# Changing a minibinder against a DUF2007 domain-containing protein

The target is a DUF2007 domain-containing protein from Thiothrix.

Target sequence: MMKRVYTSATPMMASFLHDVLENAGIRCILKNYFLSGGTGELPVNETWPELWVQEADETRALAVIRLTLEARTNAPDWTCPSCHERIEGQFQACWNCGYTAESA

Starting binder: SPEEEAKQINLRAQVKLQRLQKRLKRERASPEEMERELNRLLEEILREFEEFFERVPEEEKPEIAAIIAAYMFPLALTAQDFLKANQ

Computed backbone of the complex, before any changes:
Amino acid sequence: MMKRVYTSATPMMASFLHDVLENAGIRCILKNYFLSGGTGELPVNETWPELWVQEADETRALAVIRLTLEARTNAPDWTCPSCHERIEGQFQACWNCGYTAESA
Amino acid sequence: SPEEEAKQINLRAQVKLQRLQKRLKRERASPEEMERELNRLLEEILREFEEFFERVPEEEKPEIAAIIAAYMFPLALTAQDFLKANQ
Repeated sequence: MMKRVYTSATPMMASFLHDVLENAGIRCILKNYFLSGGTGELPVNETWPELWVQEADETRALAVIRLTLEARTNAPDWTCPSCHERIEGQFQACWNCGYTAESA
Repeated sequence: SPEEEAKQINLRAQVKLQRLQKRLKRERASPEEMERELNRLLEEILREFEEFFERVPEEEKPEIAAIIAAYMFPLALTAQDFLKANQ
């Protein structure tokens, strides 16, 4: 009675959430997780990694995943004082010139 | 210090991620190309952290591992949000 609770185009997120669920005491299985850079043939596609839990844990697992994915910084966008580009608030470095606010 | 080196890896990773996102939008990359390029970058960043982590003294590894995870999660989440926004 296994239930799929997550799939993602971003394998690293599936791996991270696997660890989050395990740390919360929810046993889960990560399917279709592949490391790039191996010596095998390049996969053409297209099977996204998936997280599966016991049916009894499904509701709790979904809640943990939702809360984890909804945690986001609310930092306001900022303007790089060096090159004046607009930078999204989650970043501490300017993409254009490399200025970092934490160095000040 | 290992904490400072981890910070510098993260700041460089942030620059790379932002530049990749802007390039993908400018070039009107397909969702499949965006997915491939962003995942490749995240894996590159992880390898850089892993190579650094091998050089961290054993007694500091638990603290530094937590710092690396705290840096990697927002990067991966940012990439996921970008992919969802461009499907």

All structures and binding outcomes here are computed predictions, not measurements.

## L77T + Q80L

Upon L77T + Q80L, the complex is predicted to form far less readily than with the starting binder, our first template. In that template, Leu77 rests against target Met13 and Arg72, while Gln80 hydrogen-bonds to target Tyr6 and Ser8. The variant cannot be placed reliably, perhaps because threonine offers less nonpolar surface and leucine's side chain cannot hydrogen-bond.

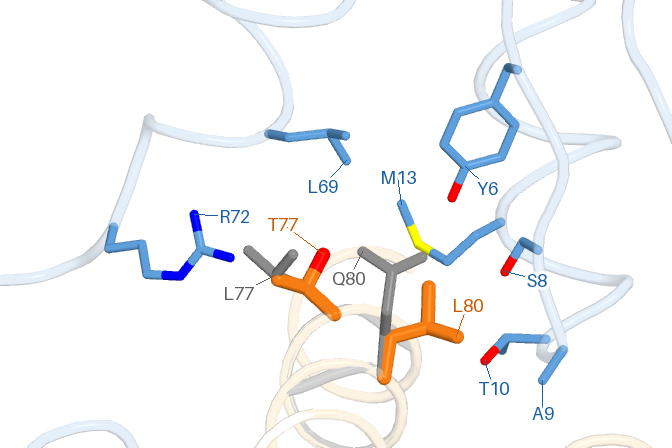
L77T + Q80L laid onto the template's pose, with old side chains gray, new ones orange and target residues, including Tyr6, Ser8, Met13 and Arg72, blue. Only one of the repeated predictions is pictured each time, with dashes for its possible hydrogen bonds; the text goes by what most predictions agree on, which may be fewer bonds.

## K22R + L46K + A76V

I'd call K22R + L46K + A76V a winner for predicted binding. Binder positions 22 and 46 keep their target partners, Trp95 and Met12 respectively. Binder Ala76 touches only target Met12, whereas Val76 also reaches Met13. Fuller packing against these methionines may explain the gain, though no change is tested alone. This variant becomes the template.

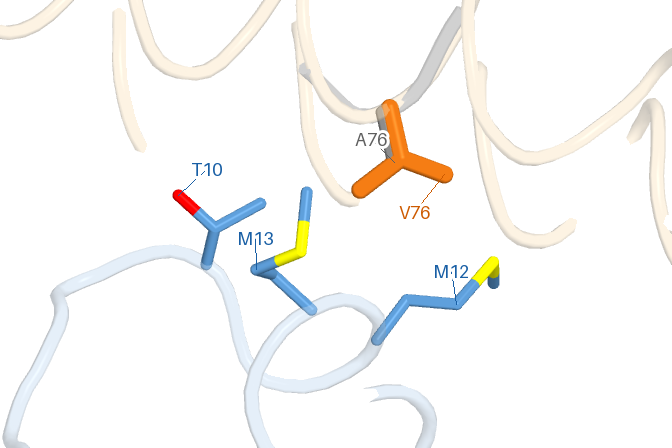
A76V beside target Thr10, Met12 and Met13.

## F73Y + Q80L

Think of F73Y + Q80L as a downgrade to modelled binding. Binder Tyr73 gains a hydrogen bond to the backbone of target Thr68 but loses phenylalanine's contact with Met13. Binder Leu80 trades hydrogen bonds to target Tyr6 and Ser8 for packing against Thr10 and Met13. Either exchange could be costly.

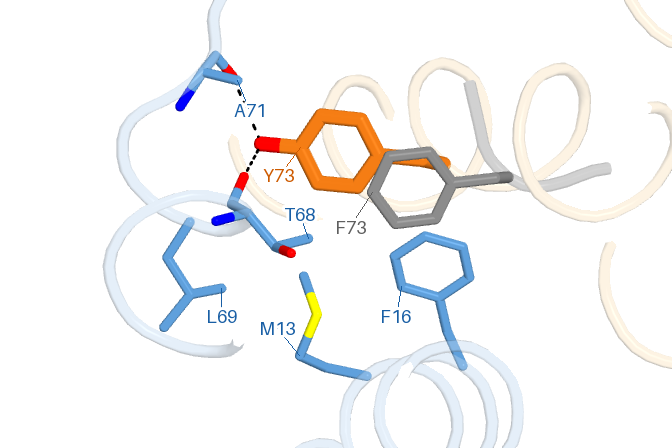
F73Y near target Met13, Phe16 and Thr68.

## F52H + P62L

Compared with the template, F52H + P62L produces roughly equivalent predicted binding. Neither binder position has a lasting contact with the target before or after, which probably explains the tolerance. The changes are not kept.

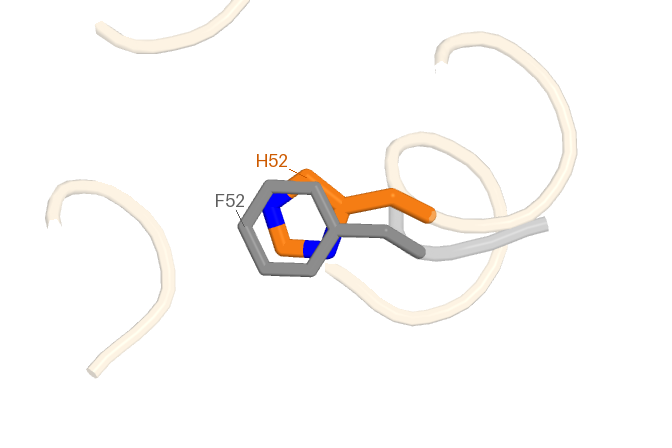
F52H, with no target residue close enough to draw.

## Q18F + E35I

With Q18F + E35I, the complex is expected to form far less readily. Binder Phe18 still meets target Trp95 but lacks glutamine's contact with Phe91 and its hydrogen bond to the Ala93 backbone. Binder Ile35 stays against target Ala9 but loses glutamate's hydrogen bond to Trp48. Nonpolar bulk seems a poor substitute at one or both sites.

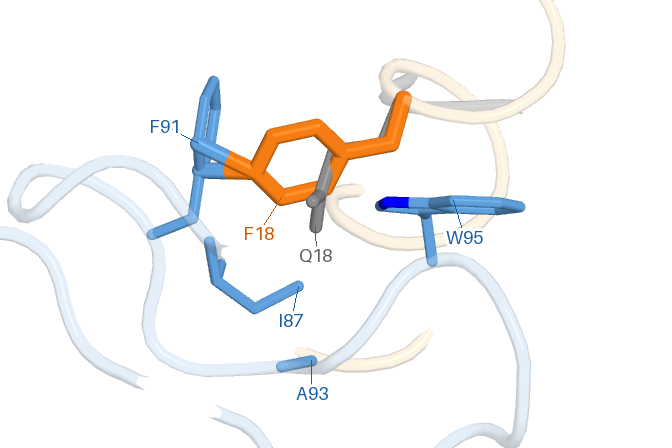
Q18F near target Phe91, Ala93 and Trp95.

## F53L + F73Y + Q80L

I'd call F53L + F73Y + Q80L a loser for computed binding. Binder position 53 has no steady target partner either way. Binder Tyr73 again gives up target Met13, now touching Ala71 as well as bonding to the Thr68 backbone. Binder Leu80 reaches target Met13, but the new contacts apparently fail to offset losses that include its hydrogen bonds to Tyr6 and Ser8.

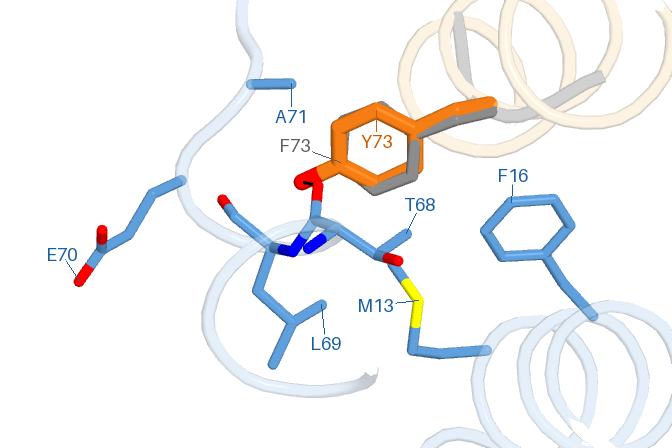
F73Y near target Met13, Phe16, Thr68 and Ala71, with the template laid onto the new pose.

## L11I + D81Q

Think of L11I + D81Q as a predicted step down in binding. Binder Leu11 spans target Gln92, Ala93 and Thr100, but Ile11, which branches closer to the backbone, keeps only Thr100. Neutral Gln81 loses the binder's salt bridge to target Arg72 and merely grazes Leu69. Shape, charge or both may be responsible.

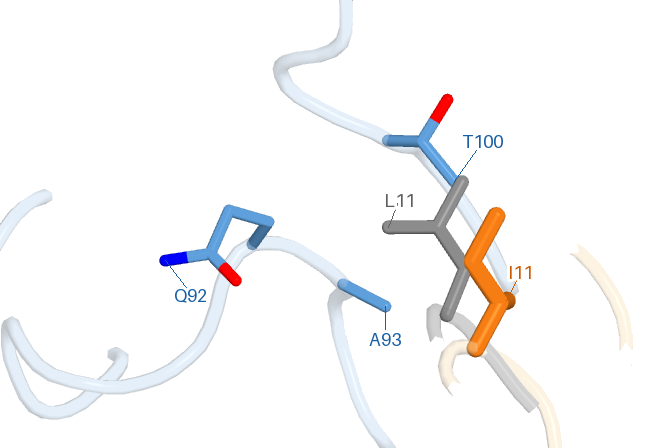
L11I beside target Gln92, Ala93 and Thr100.

## L17Q + F73P + T78G

Relative to the template, L17Q + F73P + T78G produces far looser modelled binding. Binder Leu17 and Thr78 both lean on target Phe91, with Thr78 also hydrogen-bonding to target Gln90, and their replacements make only glancing contacts. Binder Pro73 keeps target Phe16 and Thr68 but loses Met13. Proline and glycine may also destabilize the binder's third helix.

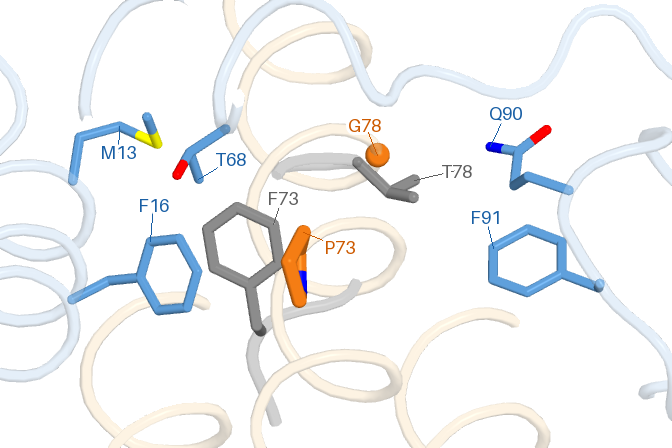
F73P + T78G near target Met13, Phe16, Thr68, Gln90 and Phe91.

## Q14L + K46L + L77P

Upon Q14L + K46L + L77P, the modelled complex forms far less readily. No dependable pose emerges, so only the old contacts offer clues. Leucine cannot reproduce binder Gln14's hydrogen bonds to target Gln92 and Ala93, and proline may distort the helix where binder Leu77 meets target Met13 and Arg72. K46L simply restores the starting residue beside target Met12.

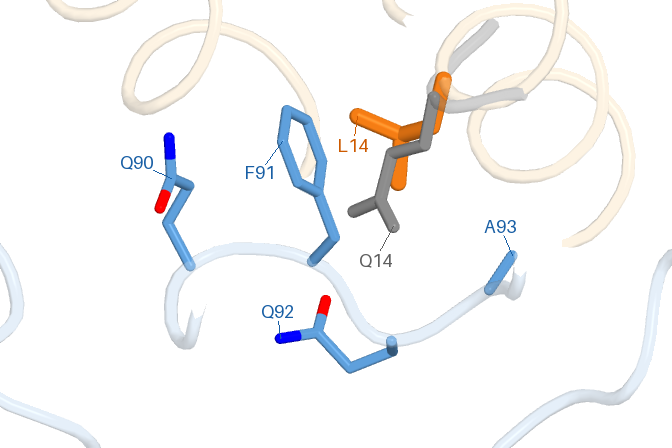
Q14L laid onto the template's pose, near target Phe91, Gln92 and Ala93.

## Q14A + Q18M + F73G

I'd call Q14A + Q18M + F73G a heavy loser for predicted binding, and its position on the target is uncertain. It removes the binder glutamines that hydrogen-bond to the target backbone at Gln92 and Ala93, along with the ring covering target Met13, Phe16 and Thr68. Separate parts of the interface probably suffer at once.

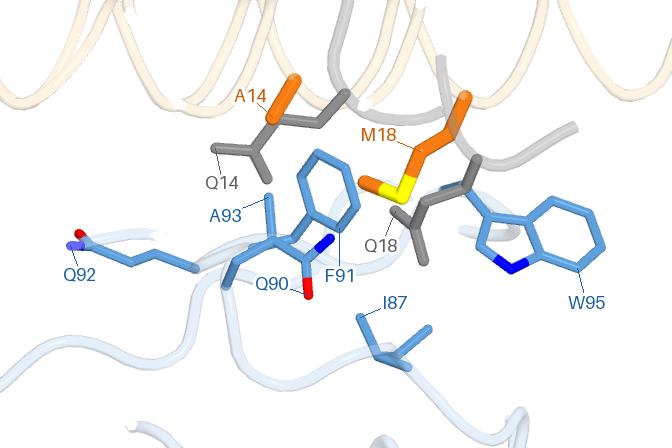
Q14A + Q18M near target Phe91, Gln92, Ala93 and Trp95.

## L11A + N39F + V76M

Think of L11A + N39F + V76M as a large downgrade to expected binding. Binder Ala11 only brushes the target's Ala93 and Thr100, where leucine sits snugly. Binder Phe39 skims target Thr10, losing asparagine's hydrogen bond to the Ala9 backbone and its contact with target Leu42. Binder Met76 retains target Met12 and Met13, so the contacts point toward the other changes without clearing this one.

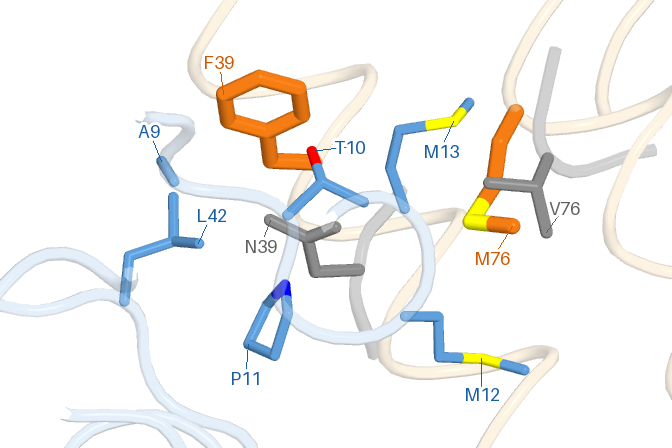
N39F + V76M near target Ala9, Thr10, Met12, Met13 and Leu42.

## V76I + Q80E

Compared with the template, V76I + Q80E produces tighter predicted binding. Binder Ile76 keeps valine's target partners, Met12 and Met13. Binder Glu80 preserves the hydrogen bonds to target Tyr6 and Ser8, adds others to Thr10 and the backbone of Ala9 and Thr10, and nestles against this stretch and Met13. Nearby, binder Leu83 now touches target Ala9, and binder Lys84 bonds to target Tyr6.

A carboxylate accepts hydrogen bonds through both oxygens, which plausibly suits this cluster of hydroxyl and backbone NH groups, although the larger Ile76 may contribute too. This variant becomes the template.

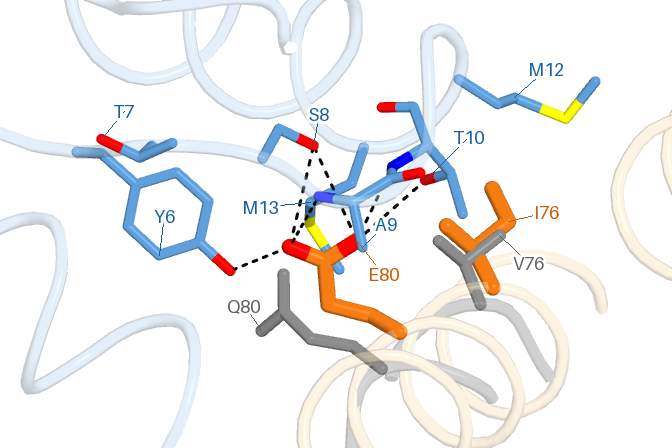
V76I + Q80E beside target Tyr6 through Thr10, Met12 and Met13.

## Q21M + A70R + E80L

With Q21M + A70R + E80L, the complex is predicted to form far less readily. Binder Met21 gains only a faint touch on target Phe91, and binder position 70 still has no steady partner. Binder Leu80 loses glutamate's whole hydrogen-bond network and hardly reaches target Tyr6, making it the likeliest cause.

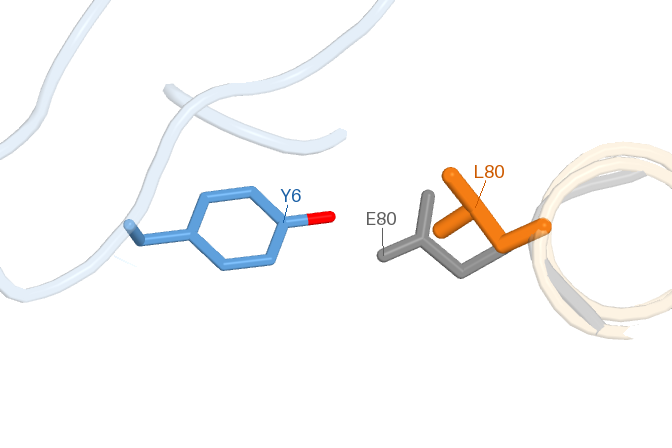
E80L near target Tyr6, with the template laid onto the new pose.

## F73Y + E80L

I'd call F73Y + E80L a major loser for modelled binding. Binder Tyr73 retains phenylalanine's partners and bonds to the backbone of target Leu69, while binder Leu80 is left with just packing against target Thr10. The binder shifts, bringing its Ala69 and Met72 against target Phe16, but this apparently cannot replace the lost polar network.

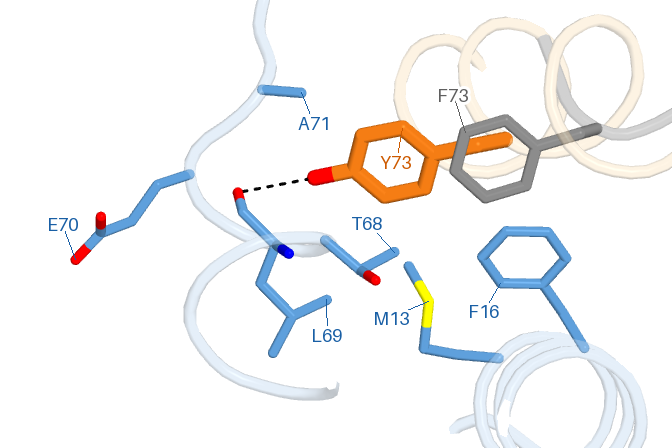
F73Y among target Met13, Phe16, Thr68 and Leu69.

## A70R + F73Y

Think of A70R + F73Y as a steep downgrade to computed binding. Binder Arg70, like alanine, makes no lasting target contact. Binder Tyr73 bonds to the backbone of target Thr68 and Leu69 but stops packing against Thr68. Meanwhile, binder Glu80 loses its packing against target Tyr6 and Ser8 and its bond to the Ala9 backbone. The added hydroxyl may nudge the helix out of place, though arginine could also be at fault.

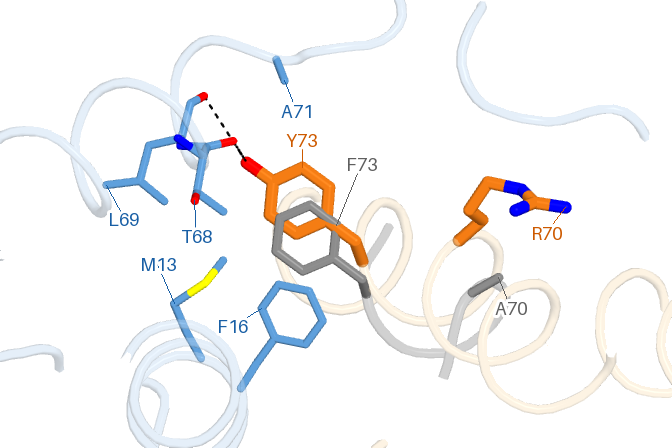
A70R + F73Y near target Met13, Phe16, Thr68 and Leu69.

## E32I + F73Y + K84Y

Against the template, E32I + F73Y + K84Y produces looser predicted binding. Binder Ile32 loses glutamate's contacts with target Val44 and Asn45. Binder Tyr73 exchanges packing against target Thr68 and Leu69 for a bond to the Thr68 backbone. Binder Tyr84 keeps target Thr7, Ala9 and Trp48 but lacks lysine's hydrogen bond to Tyr6. Any of these losses could matter.

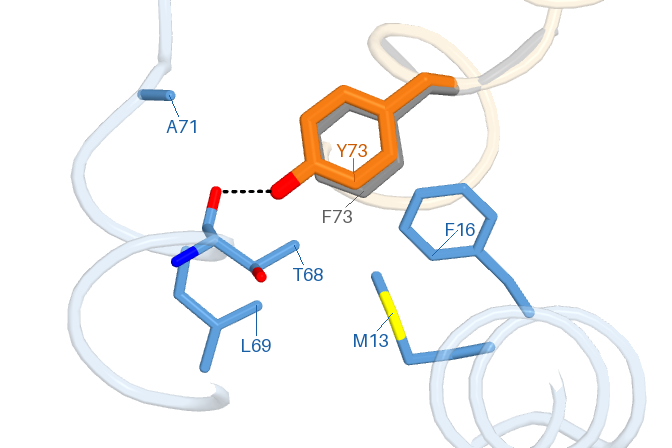
F73Y beside target Met13, Phe16, Thr68 and Leu69.

## The resulting design

The best design carries K22R + L46K + A76I + Q80E, with position 76 reached by way of valine. It is predicted to bind far better than the starting binder, and its interface is modelled with confidence.

Final binder: SPEEEAKQINLRAQVKLQRLQRRLKRERASPEEMERELNRLLEEIKREFEEFFERVPEEEKPEIAAIIAAYMFPLILTAEDFLKANQ

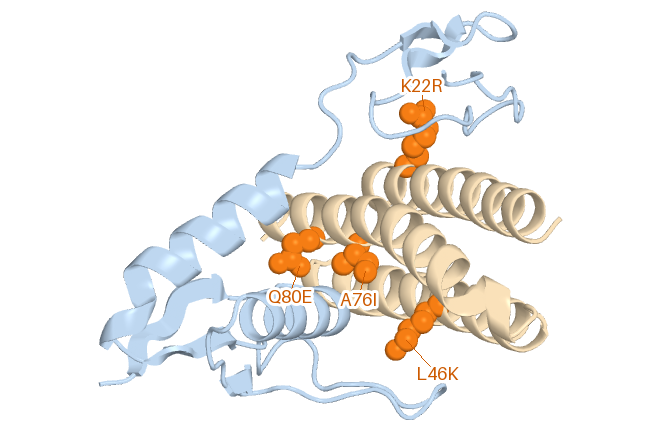
The whole final complex, with the target pale blue, the binder pale orange and side chains that differ from the start as orange spheres.

## What this target wants from a binder

Because every variant combines changes, preferences at single positions are inferences. On the binder's third helix, the predictions favor nonpolar side chains over target Met12, Met13 and Phe16: phenylalanine at 73, a branched residue such as isoleucine at 76, and leucine at 77. Beside these they favor polar partners, with binder Glu80 bonding along target Tyr6 to Thr10, Asp81 pairing with target Arg72, and Lys84 reaching target Tyr6.

On the first helix, they favor glutamines at 14 and 18 to bond with the target backbone at Gln92 and Ala93. Binder Leu11 packs alongside, and binder Leu17 joins Thr78 of the third helix against target Phe91.

The predictions argue against leucine at binder position 80, proline or glycine at the third helix's contact sites, and nonpolar replacements for Gln14 and Gln18. They also disfavor every variant with tyrosine at 73, despite its added hydrogen bond, so judge a new contact together with what the rest of the interface loses.